User: What surface does this nanobody cover on its target, a DUF1801 domain-containing protein from Agrococcus?

Target: MADLDAVAARLTALLDRYRPELVDGAIHGVPAWVWPGATGHDYFAALKRNRADVGVYLIIMDRYPDDLALASPPLQARRTGRATLSFRALDDELERELAGLLDRLLVRYRAEHGG

Starting nanobody: AVQLQASGGGFVQPGGSLRLSCAASGFDVSDYDMNWFRQAPGKEREFVSEILPLDDYTYYADSVKGRFTISRDNSKNTVYLQMNSLRAEDTATYYCAKPDGYGPSDDPSYYWGQGTQVTVSS

In silico complex, binder last:
Amino acid sequence: MADLDAVAARLTALLDRYRPELVDGAIHGVPAWVWPGATGHDYFAALKRNRADVGVYLIIMDRYPDDLALASPPLQARRTGRATLSFRALDDELERELAGLLDRLLVRYRAEHGG
Amino acid sequence: AVQLQASGGGFVQPGGSLRLSCAASGFDVSDYDMNWFRQAPGKEREFVSEILPLDDYTYYADSVKGRFTISRDNSKNTVYLQMNSLRAEDTATYYCAKPDGYGPSDDPSYYWGQGTQVTVSS
């Protein structure tokens, strides 16, 4: 109930740190952070409030799984799919680990787009 | 509780078609990876197909590419496997599955549905 909106807001703030390098996109109406001009499956991250969690969708994580393997066990345990992390709560340490993962994955994503 | 019920199997001649259904409860199929696996007698369970959440991106085992199509109907909380150009080698029990978690290894554990038998013979 109450805390998923707060979790979504904190996750949004983390991803918004990459603006304006990443720009607004959408995947079937779900907000995404994308390289300018990228479409479809070529997003960096998307964020969706689900019924029971907040999903962070990171297709770049599927292409570079070693970057998640460097994260702490609590963050690794949030993986529920090939390109999905699931959050029901977000404490400061988990947020810090996620920020580190996102920074590492952004290096990969930037490189794929010549940046 | 997570429950998965596969149906739609049967007997079919080579070259025929079948559509399998997987009805889910306890979660929304739109939010998670959904998978089909199959197991022939005397063989290990093998991956057939996967559909990702969000943009419905799909993966297929090489042996079924071009013949099988995975899809999802979120309003019915159901995943489908359309199987065309069936071959004797497709004979197996087909299972739908949802990842439970990835743990420390790359291999996920799965919630498994009951299987549905597909038999392809002349």

Advisor: It covers a hydrophobic patch of strand residues, the target's Ile27, Val30 and Tyr57, and nearby loops rich in arginine. The binder's CDR2 sets Leu54 on that patch. Its Asp28, Asp31 and Glu50 form salt bridges with target Arg51, Lys48 and Arg82 respectively, while Tyr102 in CDR3 lies along the loop leading to Arg82.

Every structure and binding effect here is computed rather than measured. Residues are numbered sequentially along each chain, without an antibody numbering scheme.

User: Would Asp28Thr+Tyr102Trp be a gain or a loss for binding?

Advisor: Neither one, by prediction, so the starting design remains the running best. Thr28 gives up the salt bridge to target Arg51. Trp102 still lies along target Arg79, Thr80 and Gly81, trading a hydrogen bond to the Arg82 backbone for one to the Arg79 backbone. The changes may both be mild, or they may cancel.

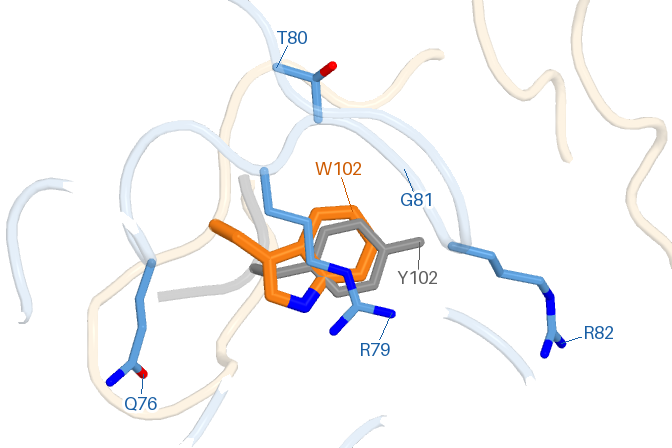
Tyr102Trp is shown beside target Arg79 to Arg82, with the old side chain gray, the new one orange and target residues blue. Here and below, any dashes link polar atoms that lie close in one sampled model; the text goes by what most predictions agree on, which may be fewer bonds.

User: Does the Tyr57Arg+Tyr102Ser mutant bind more tightly than the running best?

Advisor: No, it is predicted to bind about as tightly, and is set aside. Binder residue 57 leaves target His41 and brings a positive charge near target Arg63, while Ser102 loses the tyrosine's loop contacts. New hydrogen bonds, from binder Tyr32 to target Asp53 and binder Asp33 to target Thr84, may compensate.

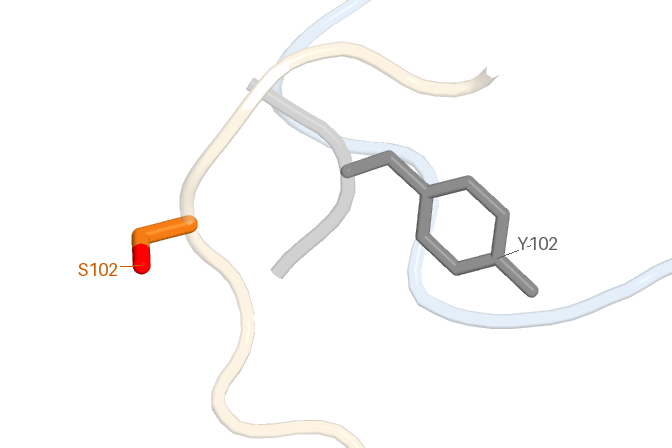
Tyr102Ser is shown with the old binder laid onto the new pose and no target residue near enough to draw.

User: Rate Leu54Trp+Tyr57Ala: helps, hurts, or neutral?

Advisor: It hurts predicted binding and is dropped. Binder Leu54 normally rests on the hydrophobic patch, and binder Tyr57 on target His41. The mutant cannot be placed reliably, so its contacts are unknown. Tryptophan could be too bulky for the patch, or alanine too short to reach the histidine.

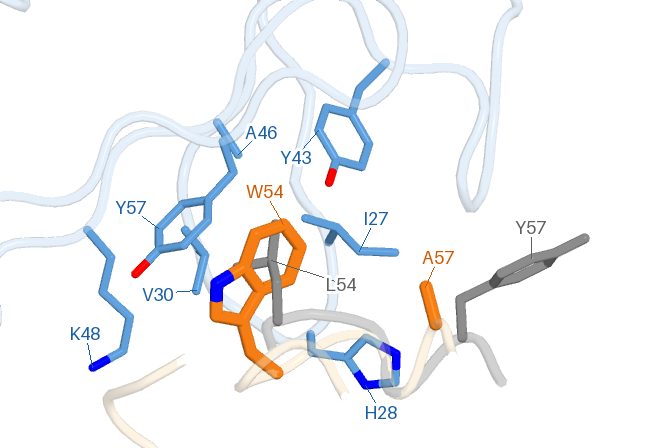
Leu54Trp+Tyr57Ala is shown with target Ile27, His28, Val30 and Tyr57.

User: Would Asp33Leu+Leu54Trp be a step backward?

Advisor: Yes, modelled binding worsens, again without a trustworthy pose. Asp33 in CDR1 touches target Gly81 and hydrogen-bonds to the Arg82 backbone, a bond leucine's side chain cannot make. Trp54 is also suspect, being common to both losses, but neither mutant isolates it.

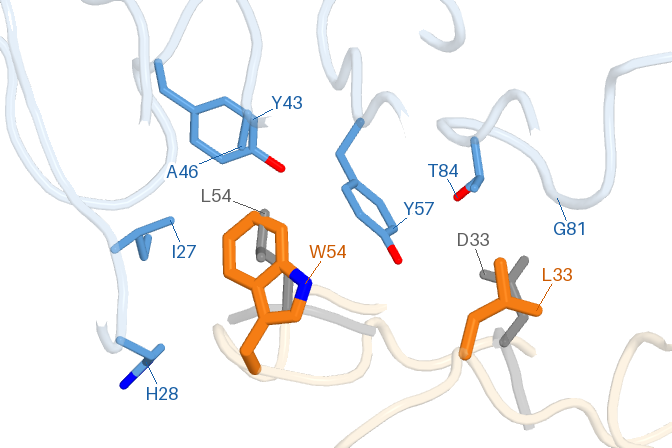
Asp33Leu+Leu54Trp is shown with target Ile27, Tyr57, Gly81 and Thr84.

User: Is Gly26Trp+Asp55Ser a gain or a loss?

Advisor: Neither, as computed, and the running best stands. Binder position 26 makes no lasting contact as glycine or tryptophan. Ser55 loses aspartate's hydrogen bond to target His41 and only grazes His28. Elsewhere, binder Asp33 gains the bond to target Thr84, and binder Tyr102 moves over to target Arg78 and Arg88, which may offset that loss.

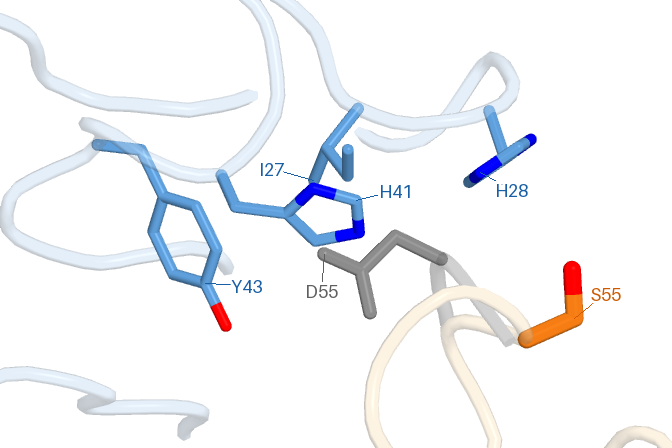
Asp55Ser is shown with target Ile27, His28, His41 and Tyr43.

User: Does Asp28Glu+Tyr59Arg bind more tightly than the running best?

Advisor: No, expected binding is about the same, so neither change is kept. Glu28 preserves the salt bridge to target Arg51. Arg59 turns a hydrogen bond with target Asp62 into a salt bridge, but it also lies against target Arg82, where repulsion plausibly cancels the benefit.

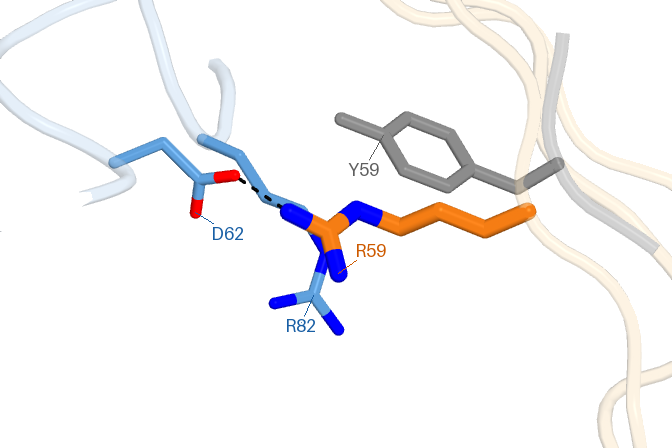
Tyr59Arg is shown with target Asp62 and Arg82.

User: How does Tyr102Ser+Gly103Tyr rate: helpful, harmful or neutral?

Advisor: Helpful in the predictions, and it becomes the running best. The contacts do not explain why. Ser102 gives up the target loop from Arg79 to Arg82, and Tyr103, like the glycine before it, has no steady partner. Binder Asp33 gains the hydrogen bond to target Thr84, but that also appears in neutral mutants. The credit belongs to the pair.

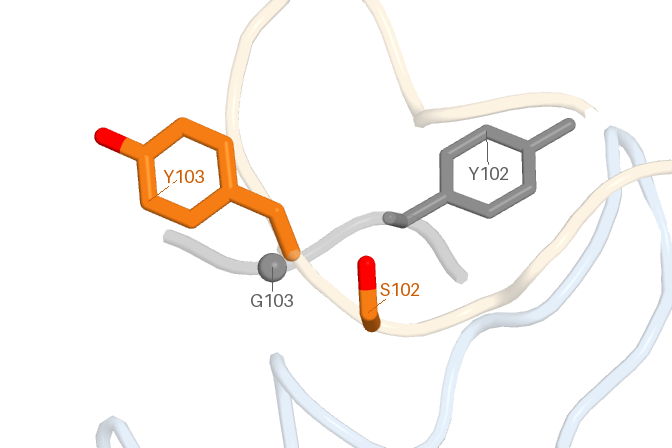
Tyr102Ser+Gly103Tyr is shown with the old binder overlaid on the new pose and no target residue within drawing range.

User: On that new background, would Asp33Ile+Gly101Gln be a step backward?

Advisor: Yes, a large one for predicted binding, and no dependable pose emerges. Isoleucine cannot replace Asp33's hydrogen bonds to target Thr84 and the Arg82 backbone. Gly101 skims target Ala77, Arg79 and Thr80, where glutamine may not fit. Either change could be responsible.

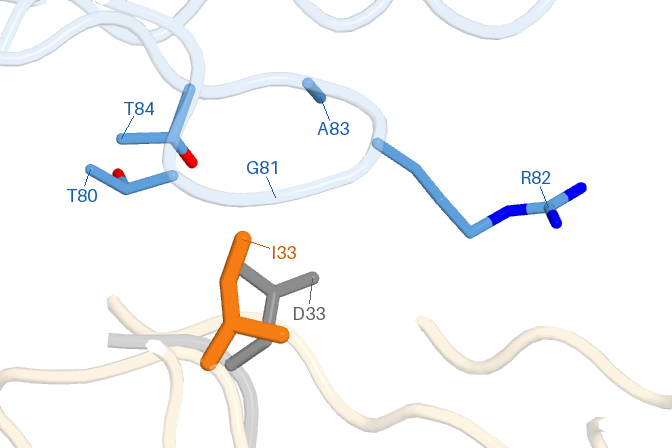
Asp33Ile is shown with target Thr80 to Thr84.

User: Would Asp28Thr+Leu52Ile be a gain or a loss?

Advisor: A large predicted loss, with the binder's placement uncertain. Threonine lacks the charge that pairs Asp28 with target Arg51. Leu52 leans on target Arg82, and isoleucine, branching closer to the backbone, may sit poorly there.

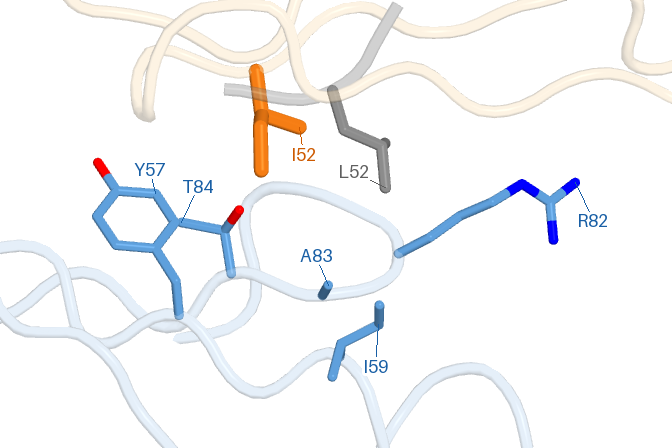
Leu52Ile is shown with target Tyr57, Ile59 and Arg82.

User: Does Asp28Thr+Tyr57Val bind more tightly than the running best?

Advisor: No, it is predicted to bind far less tightly, and its pose is too doubtful to read. It removes both the charge facing target Arg51 and the ring against target His41. Asp28Thr recurs in these two losses, yet is tolerated alongside Tyr102Trp in the starting design, so its share of the blame is unclear.

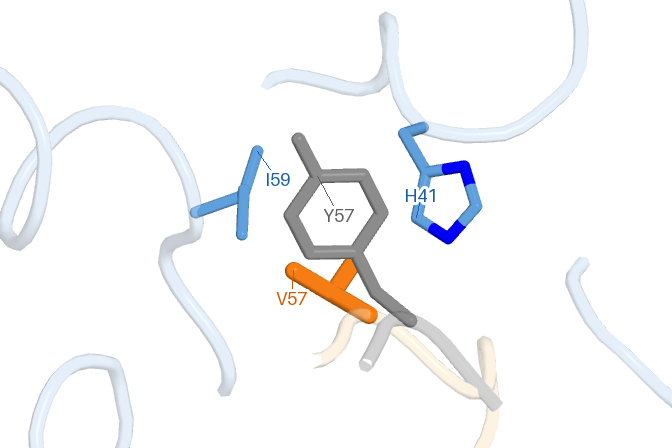
Binder Tyr57Val is shown with target His41 and Ile59.

User: Rate Pro53Ser+Tyr57Phe: helps, hurts, or neutral?

Advisor: It helps modelled binding, and both changes join the running best. Where Pro53 simply rests against target Tyr57, serine hydrogen-bonds to it. Binder Phe57 keeps target His41 and adds Ile59, a nonpolar neighbor that may suit a ring without a hydroxyl.

The pose also shifts, so neither change can take sole credit. Binder Ser30 gains a backbone hydrogen bond to target Lys48, and framework Phe47 meets target Arg82. That arginine loses its salt bridge with binder Glu50 and its backbone bond with binder Asp33.

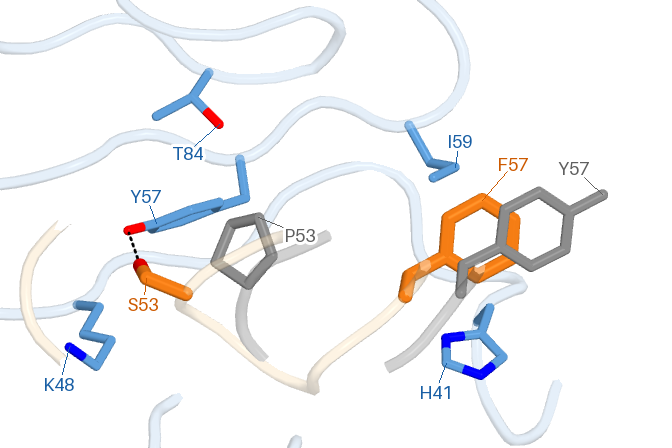
Pro53Ser+Tyr57Phe is shown with target His41, Tyr57 and Ile59.

User: Would Asp28Thr+Leu52Phe be a step backward from there?

Advisor: Yes, computed binding worsens. Leu52 now rests on target Tyr57, and phenylalanine extends that contact to Ile59 and Ala83. Thr28 still touches target Arg51 but forms no salt bridge, although binder Asp31 picks one up. Binder Asp33 moves from target Gly81 to Tyr57. The broader packing apparently fails to pay for the lost charge or the rearrangement.

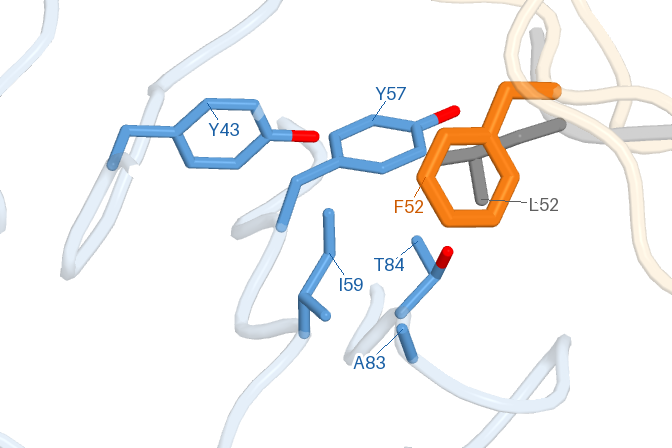
Leu52Phe is shown with target Tyr57, Ile59 and Ala83.

User: Is Asp28Glu+Asp31Gln a gain or a loss?

Advisor: A loss, by prediction. Glu28 retains the salt bridge to target Arg51. Gln31 keeps its contacts with target Asn50 and the Arg51 backbone but, being neutral, loses the salt bridge to Lys48. That seems the likelier cause, though it is not isolated.

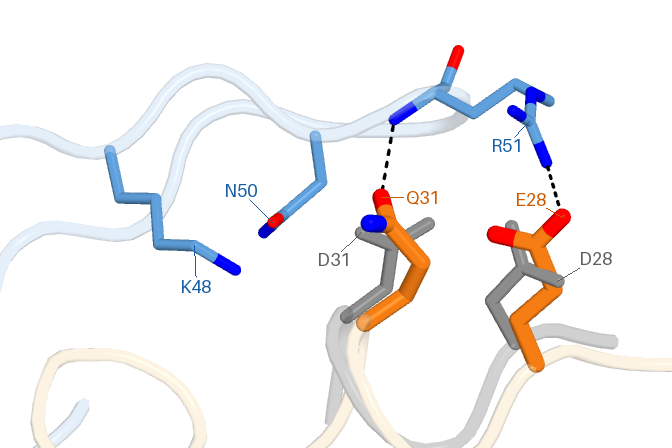
Asp28Glu+Asp31Gln is shown with target Lys48, Asn50 and Arg51.

User: Does Leu54Asn+Ser105Ala bind more tightly than the running best?

Advisor: No, less tightly as modelled. Leu54 now spans target Ile27, Val30, Tyr43, Ala46, Lys48 and Tyr57. Asparagine hydrogen-bonds to Tyr43 but lets go of Ile27, Val30 and Ala46, probably a poor trade on so greasy a surface. Ala105 also loses the backbone hydrogen bond to target Arg78 and merely brushes Ala77.

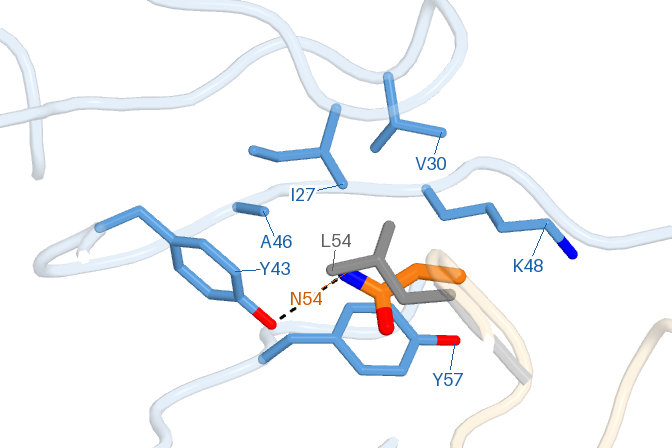
Leu54Asn is shown with target Ile27, Val30, Tyr43 and Ala46.

User: Does Asp31Asn+Gly101Asp help, hurt or make no difference?

Advisor: It hurts predicted binding badly. Asn31 keeps only a glancing contact with target Lys48, losing the salt bridge and the hold on Asn50 and Arg51. Asp101 loses the backbone hydrogen bond that glycine now makes to target Arg88 and scarcely reaches Ala52. Loosening CDR1 and CDR3 together may explain the size of the drop.

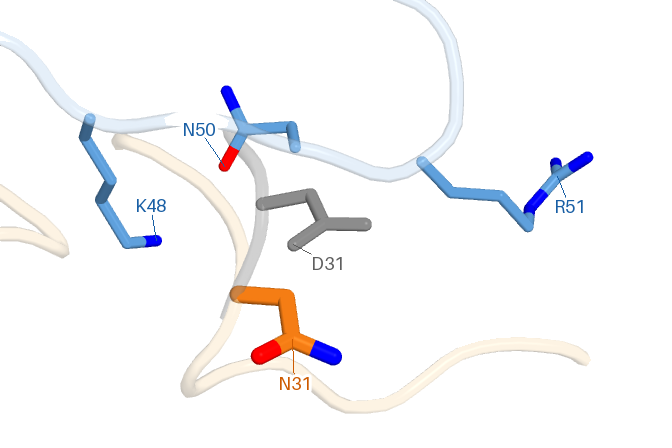
Asp31Asn is shown with target Lys48, Asn50 and Arg51.

User: Would Tyr32Val+Leu54Asn be a step backward?

Advisor: Yes, binding is expected to weaken. Val32 loses only a faint contact with target Ala52, while Asn54 again exchanges hydrophobic packing for a hydrogen bond to target Tyr43. Two losses with different partner changes suggest that binder position 54 needs a nonpolar side chain.

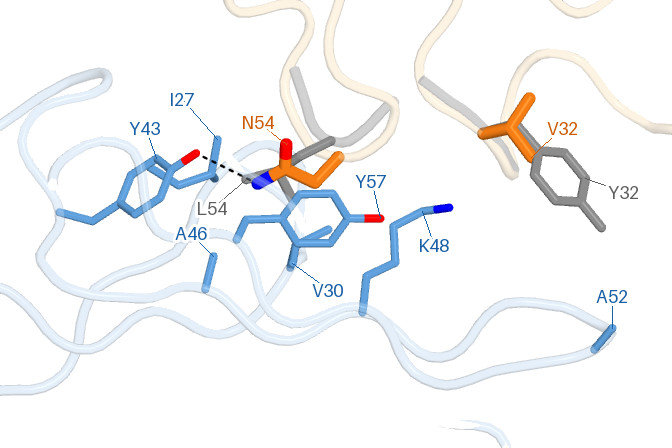
Tyr32Val+Leu54Asn is shown with target Ile27, Val30, Tyr43 and Ala52.

User: Would Leu54Ile+Tyr103Trp be a gain or a loss?

Advisor: Neither one in the predictions, so the running best stays. Ile54 loses target Ile27 and Tyr43 but holds Val30, Ala46, Lys48 and Tyr57, apparently enough of the patch. Tyr103 lies against target Arg78 in the current pose, whereas tryptophan only grazes Ala77 and Arg78.

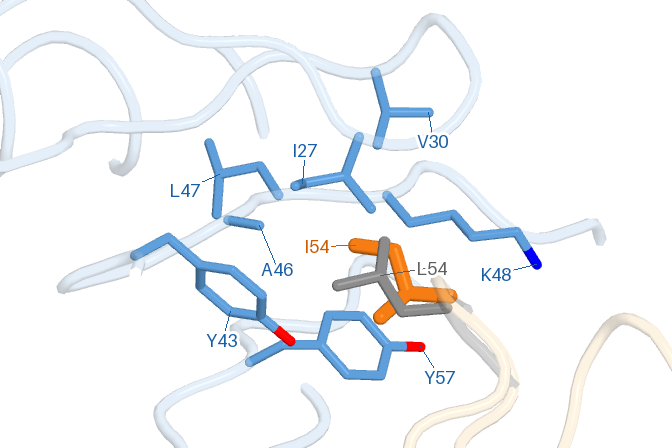
Leu54Ile is shown with target Val30, Ala46, Lys48 and Tyr57.

User: Which design comes out best overall?

Advisor: The one carrying Pro53Ser+Tyr57Phe+Tyr102Ser+Gly103Tyr. Its predicted binding is far better than the starting design's, with moderate confidence in the modelled interface.

Final nanobody: AVQLQASGGGFVQPGGSLRLSCAASGFDVSDYDMNWFRQAPGKEREFVSEILSLDDFTYYADSVKGRFTISRDNSKNTVYLQMNSLRAEDTATYYCAKPDGSYPSDDPSYYWGQGTQVTVSS

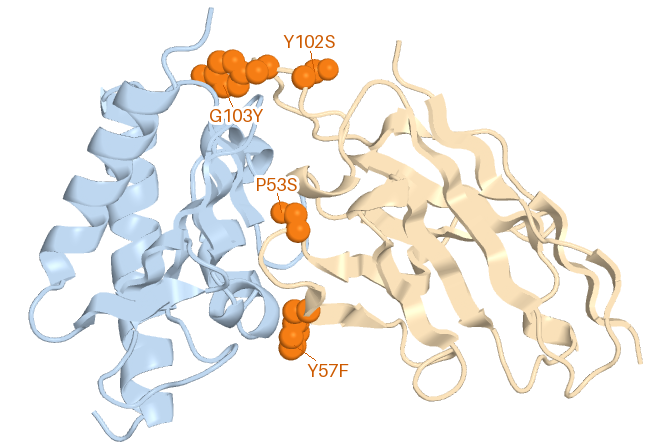
The final complex is shown with the target pale blue, the binder pale orange and side chains that differ from the start as orange spheres.

User: What does this target want from a binder?

Advisor: The predictions favor acidic CDR1 residues facing the target's positive charges: Asp28 at Arg51 and Asp31 at Lys48. They also favor keeping binder Asp33, which hydrogen-bonds to target Thr84.

In CDR2, they favor leucine or isoleucine at 54 on the hydrophobic patch, Leu52 against target Tyr57, and the pairing of a small hydrogen-bonding Ser53 with an aromatic Phe57 over target His41 and Ile59. In CDR3, they favor Ser102 together with an aromatic residue at 103, while Gly101 and Ser105 supply backbone hydrogen bonds to target Arg88 and Arg78.

They weigh against neutralizing binder position 31, and probably 28, and against hydrophobic residues at 33, isoleucine or phenylalanine at 52, tryptophan or asparagine at 54, small side chains at 57, and replacing Gly101. Every mutant carries two changes, so each of these preferences is an inference from pairs.